Scientist: The target is a bacterial type II toxin-antitoxin system toxin of the RelE/ParE family: MRIQILDLAKEDLVAGYRFYEKQEAGLGAYFLRHLYTDIDGLAITAGTHLKPYRHFHRALSKRFPFAIFYTVEDKVVKVRAITDCCRRPSWIRRHLRGA

The starting nanobody is: EVQLVESGGGLVQPGGSLRLSCAASGFTFSFSEMSWVRQAPGKGLEWIGHIVGDILIQYNPSLKSLVTISRDNSKNTLYLQMNSLRAEDTATYYCARTDPDYDGSGPYYFDGLDYWGQGTTVTVSS

Predicted complex (target, then binder):
């Protein structure tokens, strides 16, 4: 399947990059690399993940405490949001309304 | 000391193309968050886009079809490719670094930019 990272998810990735980069130089770039690897894996695994928030599949990052929210539309995996797993469910629901 | 030096500006005809360069020194350039910003004569700043790490690029939606941002970490250089230039693209073009300690709290893309180049001027005129 083809993968498209939507604007909200790109903003989420930038926020994650800044969070880790300020802790240690280079950690932001490391975060992005691993998140992109997890996202690329959806080309094979898309549609197999649970939908804890109505229409959104949730895949967990293998190395970072982040969830990748996506939909599958016309054989395209649309990555809609990427959230810290420590966020409250109410925060995640609000964030996904903008996805 | 952090230094950013833009080059590649000049006079170009409408419909033309131009590639700007930004030479960086005095900090770890590789994988840093870098932006391009422009300012037309007598107007405010307009954010063009940024590259975050090696692979994440975002653009101002109004300019997305006209510009491409890239970097060469081995040369410590940031690039802006501009195509199909119009008279309204006449401006001074700046590269800028995002403060590594910036948390993203400001309302504008350029709020976290701590070091700026001197700018390079692009004039689009027939």
């Amino acid at each position: 399947m083809r993968i498209q990272i939507l604007d909200l998810a790109k903003e989420d990735l930038v926020a994650g990059y800044r969070f880790y980069e300020k802790q240690e130089a280079g950690l932001g770039a490391y975060f992005l690399r691993h998140l992109y690897t997890d996202i690329d894996g959806l080309a094979i695994t898309a549609g197999t993940h649970l939908k804890p928030y109505r229409h959104f599949h949730r895949a967990l990052s293998k190395r970072f405490p982040f969830a990748i929210f996506y939909t599958v539309e016309d054989k395209v995996v649309k990555v809609r949001a990427i959230t810290d797993c420590c966020r409250r469910p109410s925060w995640i629901r609000r964030h996904l309304r903008g996805a | 000391e952090v230094q950013l030096v833009e080059s590649g500006g000049g006079l170009v005809q409408p419909g033309g193309s131009l590639r700007l360069s930004c030479a960086a020194s005095g900090f770890t350039f590789s994988f840093s968050e870098m932006s391009w910003v422009r300012q037309a004569p007598g107007k405010g700043l307009e954010w063009i886009g940024h590259i975050v790490g090696d692979i994440l690029i975002q653009y101002n939606p109004s300019l997305k079809s006209l510009v491409t941002i890239s970097r060469d970490n081995s040369k410590n250089t940031l690039y802006l490719q501009m195509n199909s230039l119009r008279a309204e693209d006449t401006a001074t073009y700046y590269c800028a670094r995002t403060d590594p300690d910036y948390d993203g709290s400001g309302p504008y893309y350029f709020d976290g930019l701590d070091y700026w180049g001197q700018g390079t001027t692009v004039t689009v005129s027939s």

Numbering each chain sequentially, with no antibody scheme, where do they meet?

Colleague: Mostly along the target's helices. The binder's CDR2 covers a hydrophobic patch of target Leu13, Val14, Tyr17, Leu32 and Tyr36, while binder Glu33 and Asp54 form salt bridges with target Arg18 and Arg33. Every structure and every verdict on binding here is computed rather than measured.

Scientist: The start is our reference until a variant beats it. Binder Phe31 touches target Ala29 and makes a backbone hydrogen bond to Tyr17. Binder Leu56 rests against target Leu13, Val14 and Leu32, and binder Tyr102 against Arg18. What about Phe31Trp, Leu56Lys and Tyr102Phe?

Colleague: That comes out far behind in the prediction, with no reliable placement on the target. Burying lysine's charge in a hydrophobic patch is a plausible cause, though the mutations aren't separated.

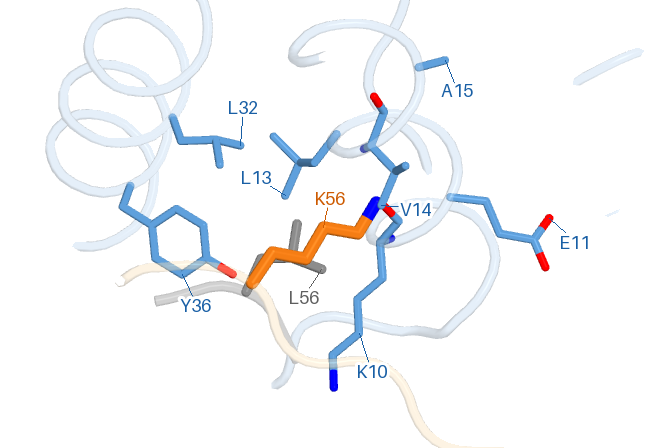
Leu56Lys overlaid on the reference pose near target Leu13, Val14 and Leu32, with the old side chain gray, the new orange and target residues blue. Throughout, dashed lines are the polar contacts of just the one model drawn; a bond that most other predictions lack is treated as absent in the text.

Scientist: Binder Val52 touches target Tyr17, binder Gln58 touches target Lys10, and binder Leu113 has no steady partner. How do Val52Ile, Gln58Glu and Leu113Met fare?

Colleague: They fall far behind, and the pose is uncertain. Glutamate beside lysine looks reasonable, so the contacts don't explain this.

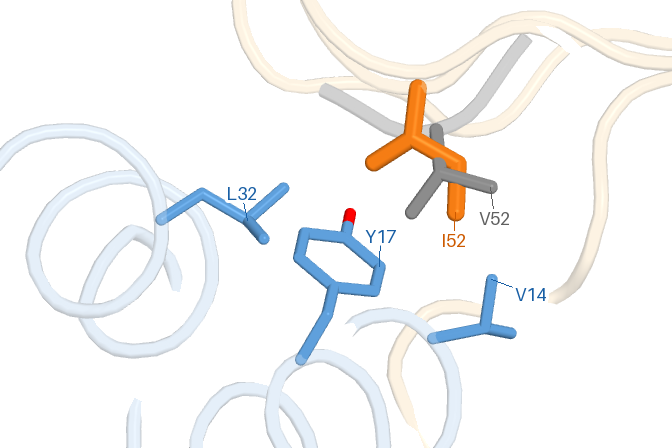
Val52Ile beside target Val14, Tyr17 and Leu32.

Scientist: And Phe31Tyr alone, at the position touching target Tyr17 and Ala29?

Colleague: It comes out ahead in the prediction and becomes the reference. Tyr31 keeps the backbone bond and now lies against target Ala25 and Gly26. Binder Glu33 gains packing and a backbone bond with Tyr17, and binder Val52 reaches Leu32. The more polar ring may suit that target loop, helping its neighbours settle.

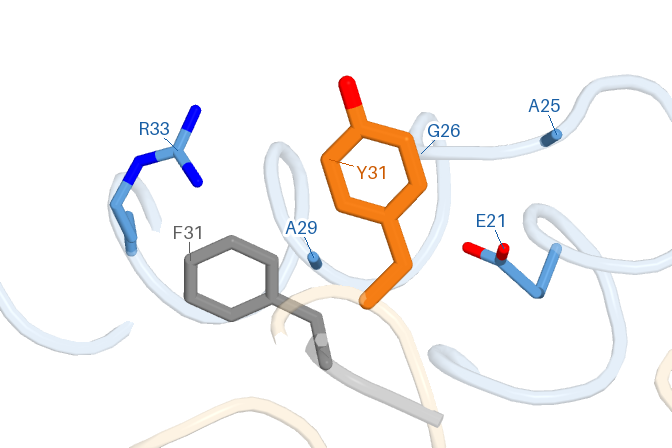
Phe31Tyr beside target Ala25, Gly26 and Ala29.

Scientist: Binder Ser32 grazes target Tyr17, while binder Ile55 and Tyr102 meet target Tyr36 and Arg18. What of Ser32Phe, Ile55Leu and Tyr102Lys?

Colleague: The prediction puts them far behind, without a dependable pose. Phenylalanine might crowd Tyr17, or lysine might repel Arg18.

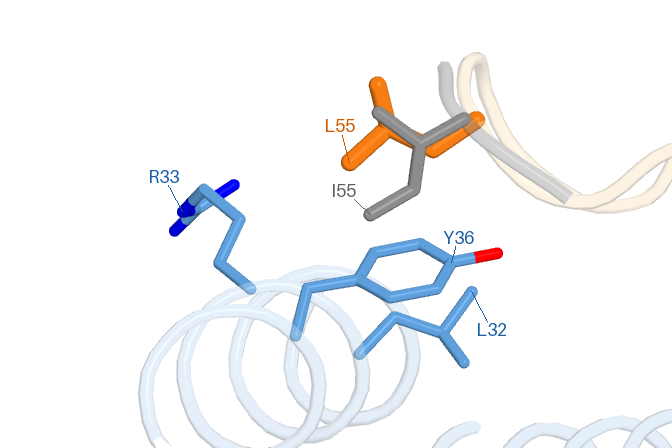
Ile55Leu beside target Leu32, Arg33 and Tyr36.

Scientist: Suppose we pair Val52Ile with Ile55Arg? The valine touches target Tyr17 and Leu32, the old isoleucine Tyr36.

Colleague: This variant moves ahead and is the new reference. Ile52 adds target Val14, and Arg55 keeps Tyr36 while forming a salt bridge with target Asp40. Binder Leu56 also reaches Lys10. Fuller hydrophobic packing, the charge pair or both could be responsible.

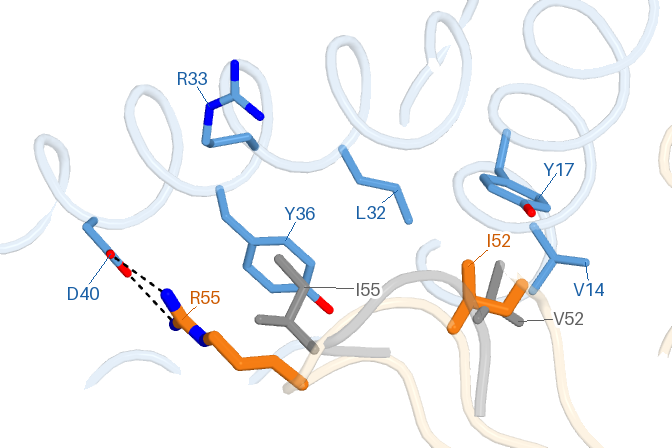
Val52Ile and Ile55Arg beside target Val14, Tyr17, Tyr36 and Asp40.

Scientist: What does Arg55Asp do, replacing that partner of target Tyr36 and Asp40?

Colleague: It drops far behind, with no trustworthy pose. Aspartate probably puts like charges together near Asp40 and offers Tyr36 less surface.

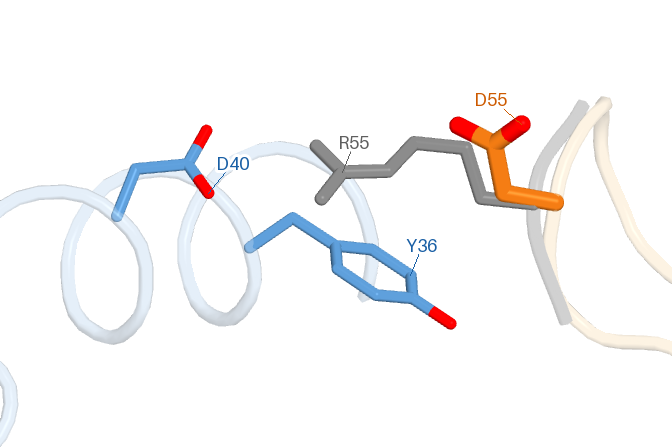
Arg55Asp beside target Tyr36 and Asp40.

Scientist: Binder Leu56 now contacts target Lys10, Leu13, Val14, Leu32 and Tyr36, and binder Tyr102 still meets Arg18. How about Leu56Phe with Tyr102Asp?

Colleague: Far behind in the prediction, and the placement is unclear. A rigid ring may fit the leucine's niche poorly, or Arg18 may miss its aromatic partner.

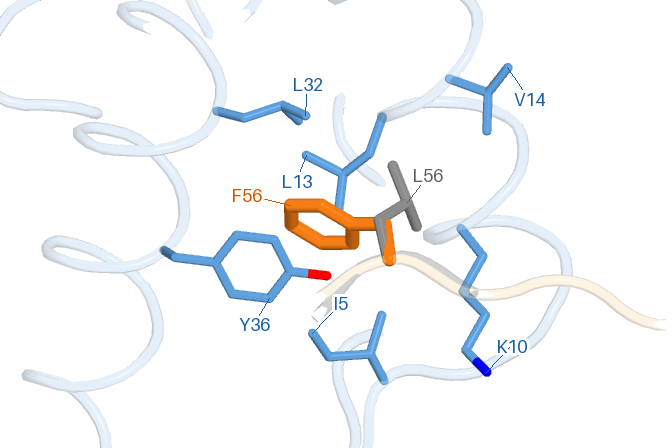
Leu56Phe overlaid on the reference pose near target Leu13, Val14 and Leu32.

Scientist: And just Leu56Ile, in that same niche?

Colleague: It also lands far behind, with no convincing pose. Isoleucine is the same size and similarly hydrophobic but branches nearer the backbone, so shape seems to matter here.

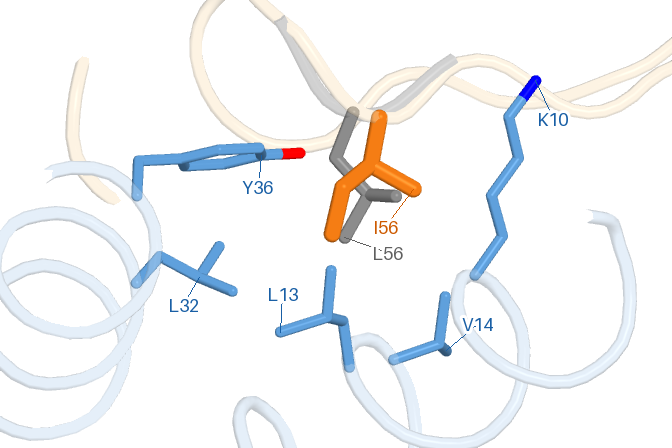
Leu56Ile among target Lys10, Leu13, Val14, Leu32 and Tyr36.

Scientist: What about Tyr102Asn, changing the residue that lies against target Arg18?

Colleague: That comes out behind. Asparagine only brushes Arg18, suggesting that a broad ring supports the arginine's flat end better than a short amide does.

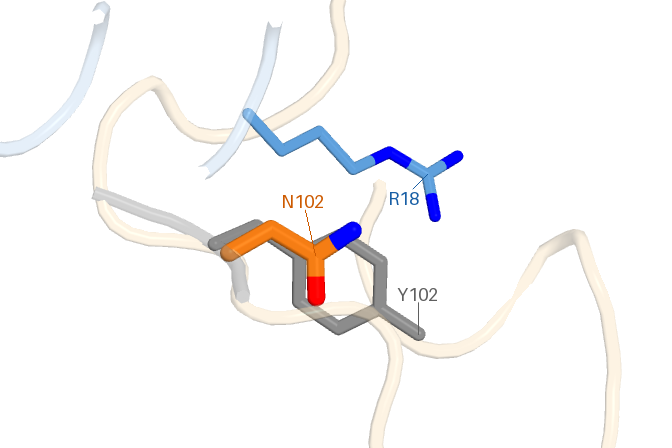
Tyr102Asn beside target Arg18.

Scientist: Take Tyr31Phe, Leu56Asn and Asp101Tyr. The tyrosine meets target Tyr17, Ala25 and Gly26, the leucine fills its niche, and the aspartate grazes target Lys22.

Colleague: Together they trail far behind, and no clear pose emerges. A polar amide probably suits the niche badly, and the variant also undoes the favorable mutation at 31.

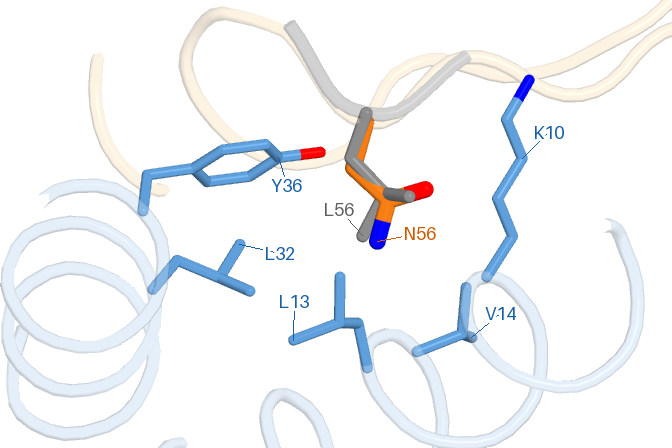
Leu56Asn overlaid on the reference pose near target Leu13, Val14 and Leu32.

Scientist: And Tyr31Met, His50Ile and Leu56Ser? Binder His50 touches target Val14, and the other two hold the loop and niche as before.

Colleague: The prediction leaves this far behind, with the placement unresolved. Small, polar serine would probably underfill the niche, though either other mutation could contribute.

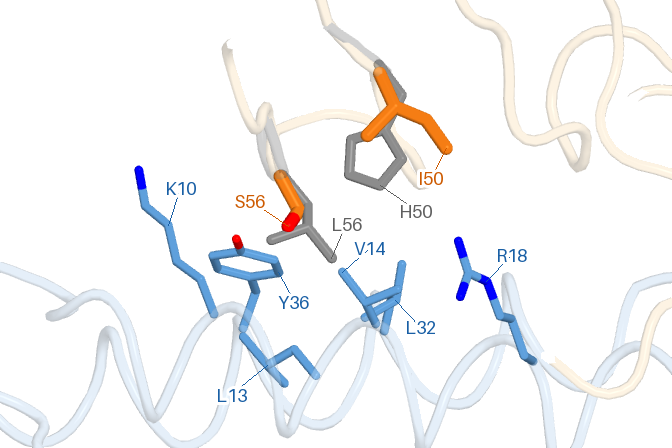
Leu56Ser and His50Ile overlaid on the reference pose near target Leu13, Val14 and Leu32.

Scientist: Binder Glu33 contacts target Tyr17 and pairs with Arg18, while binder Tyr31 sits by the target loop. What happens with Tyr31His and Glu33Arg?

Colleague: They finish far behind and yield no reliable pose. Replacing a salt bridge with two facing positive charges is a likely cause, but the histidine's share is unknown.

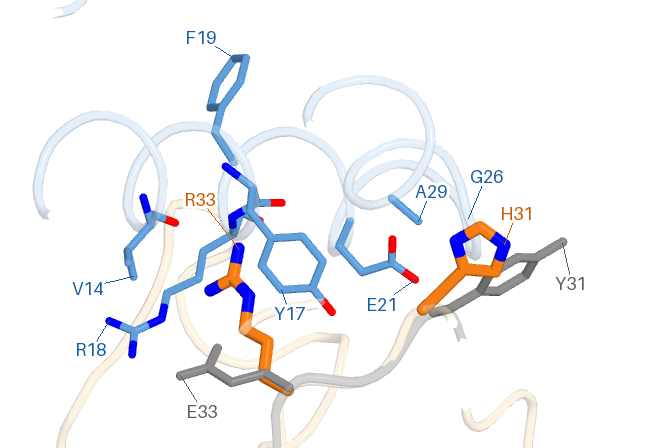
Tyr31His and Glu33Arg overlaid on the reference pose near target Tyr17, Arg18 and Gly26.

Scientist: How about Arg55Ile, Tyr109Asp and Leu113Met? The arginine engages target Tyr36 and Asp40, and the other two have no consistent target contact.

Colleague: This comes out ahead in the prediction, so all three enter the reference. Ile55 keeps Tyr36 without the salt bridge, binder Leu56 loses Lys10, and Asp109 and Met113 still lack steady partners. Elsewhere in CDR3, however, Asp103 gains a salt bridge with target Lys22, and Gly104 and Gly106 gain backbone hydrogen bonds to target Arg18. The loop may be settling differently, though no single mutation can take the credit.

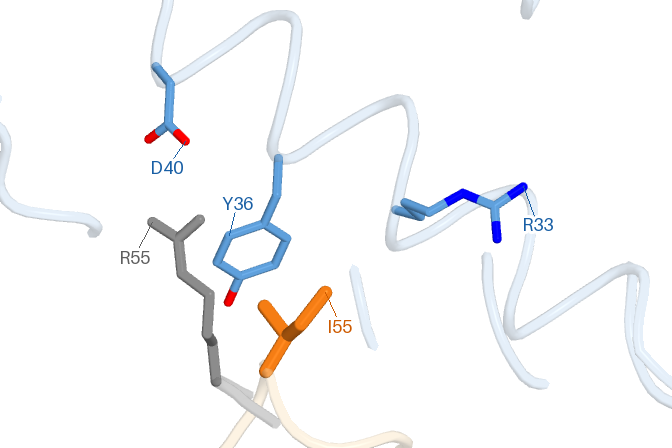
Arg55Ile beside target Arg33, Tyr36 and Asp40.

Scientist: What of Ser32Tyr, where the serine just skims target Tyr17?

Colleague: It falls far behind, without a credible pose. As with the earlier variant carrying phenylalanine here, there may be too little room for a ring.

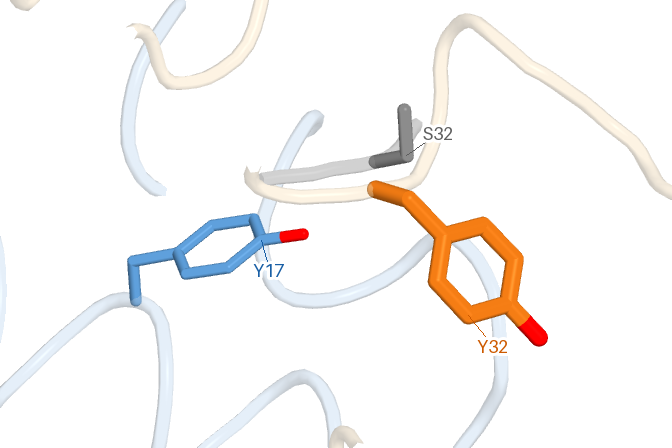
Ser32Tyr beside target Tyr17.

Scientist: Binder Asp101 and Ser105 lightly touch target Lys22 and Arg18, respectively. How do Asp101Gln and Ser105Trp fare?

Colleague: They come out about level, so the reference stays. Gln101 still only grazes Lys22, while Trp105 spreads across target Glu11, Asp12, Ala15 and His95. Perhaps the cost of covering charged groups offsets the extra packing.

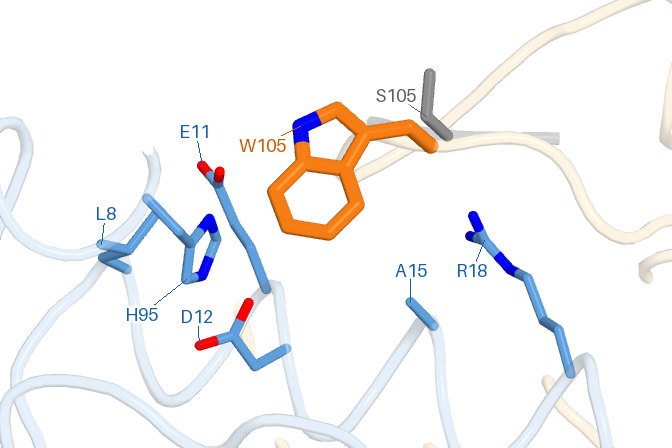
Ser105Trp beside target Glu11, Asp12, Ala15 and His95.

Scientist: And Leu56Trp, with the leucine now against target Leu13, Val14 and Leu32?

Colleague: It ends up behind in the prediction. Tryptophan keeps those contacts and adds target Lys10, but binder Ile57 loses its backbone hydrogen bond to that lysine. The large ring may nudge the backbone away. Since the smaller isoleucine suffers a heavier setback, size alone doesn't seem to explain this position.

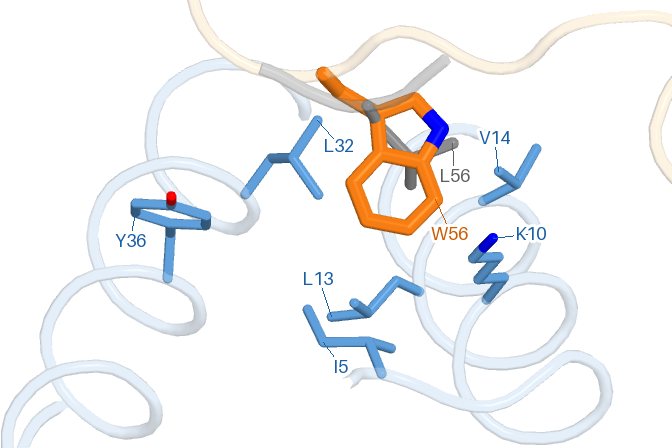
Leu56Trp among target Lys10, Leu13, Val14 and Leu32.

Scientist: Which design is best overall?

Colleague: The one carrying Phe31Tyr, Val52Ile, Tyr109Asp and Leu113Met, with isoleucine again at 55. It comes out far ahead of the start, with a confidently predicted interface: EVQLVESGGGLVQPGGSLRLSCAASGFTFSYSEMSWVRQAPGKGLEWIGHIIGDILIQYNPSLKSLVTISRDNSKNTLYLQMNSLRAEDTATYYCARTDPDYDGSGPYDFDGMDYWGQGTTVTVSS

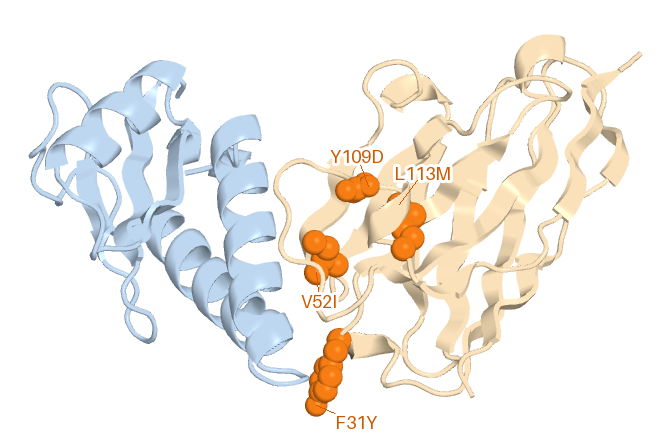
The whole final complex, with the target pale blue, the binder pale orange and side chains that differ from the start as orange spheres.

Scientist: So what does this target want from a binder?

Colleague: The predictions favor closely fitted CDR2 packing: Leu56 against target Leu13, Val14 and Leu32, Ile52 against target Val14, Tyr17 and Leu32, and isoleucine or arginine at 55 against target Tyr36. Binder His50 adds contact with Val14, and binder Ile57 and Gln58 hold Lys10.

Around that core, they favor tyrosine at 31 by the target loop and partners for the target's positive charges. Arg18 meets the binder's acidic Glu33, aromatic Tyr102 and CDR3 backbone, while Lys22 pairs with binder Asp103.

Single mutations argue against isoleucine or tryptophan at 56, aspartate at 55, tyrosine at 32 and asparagine at 102. Polar or charged residues at 56 and a positive charge at 33 also look unfavorable in the predictions, though that evidence comes only from combined mutations.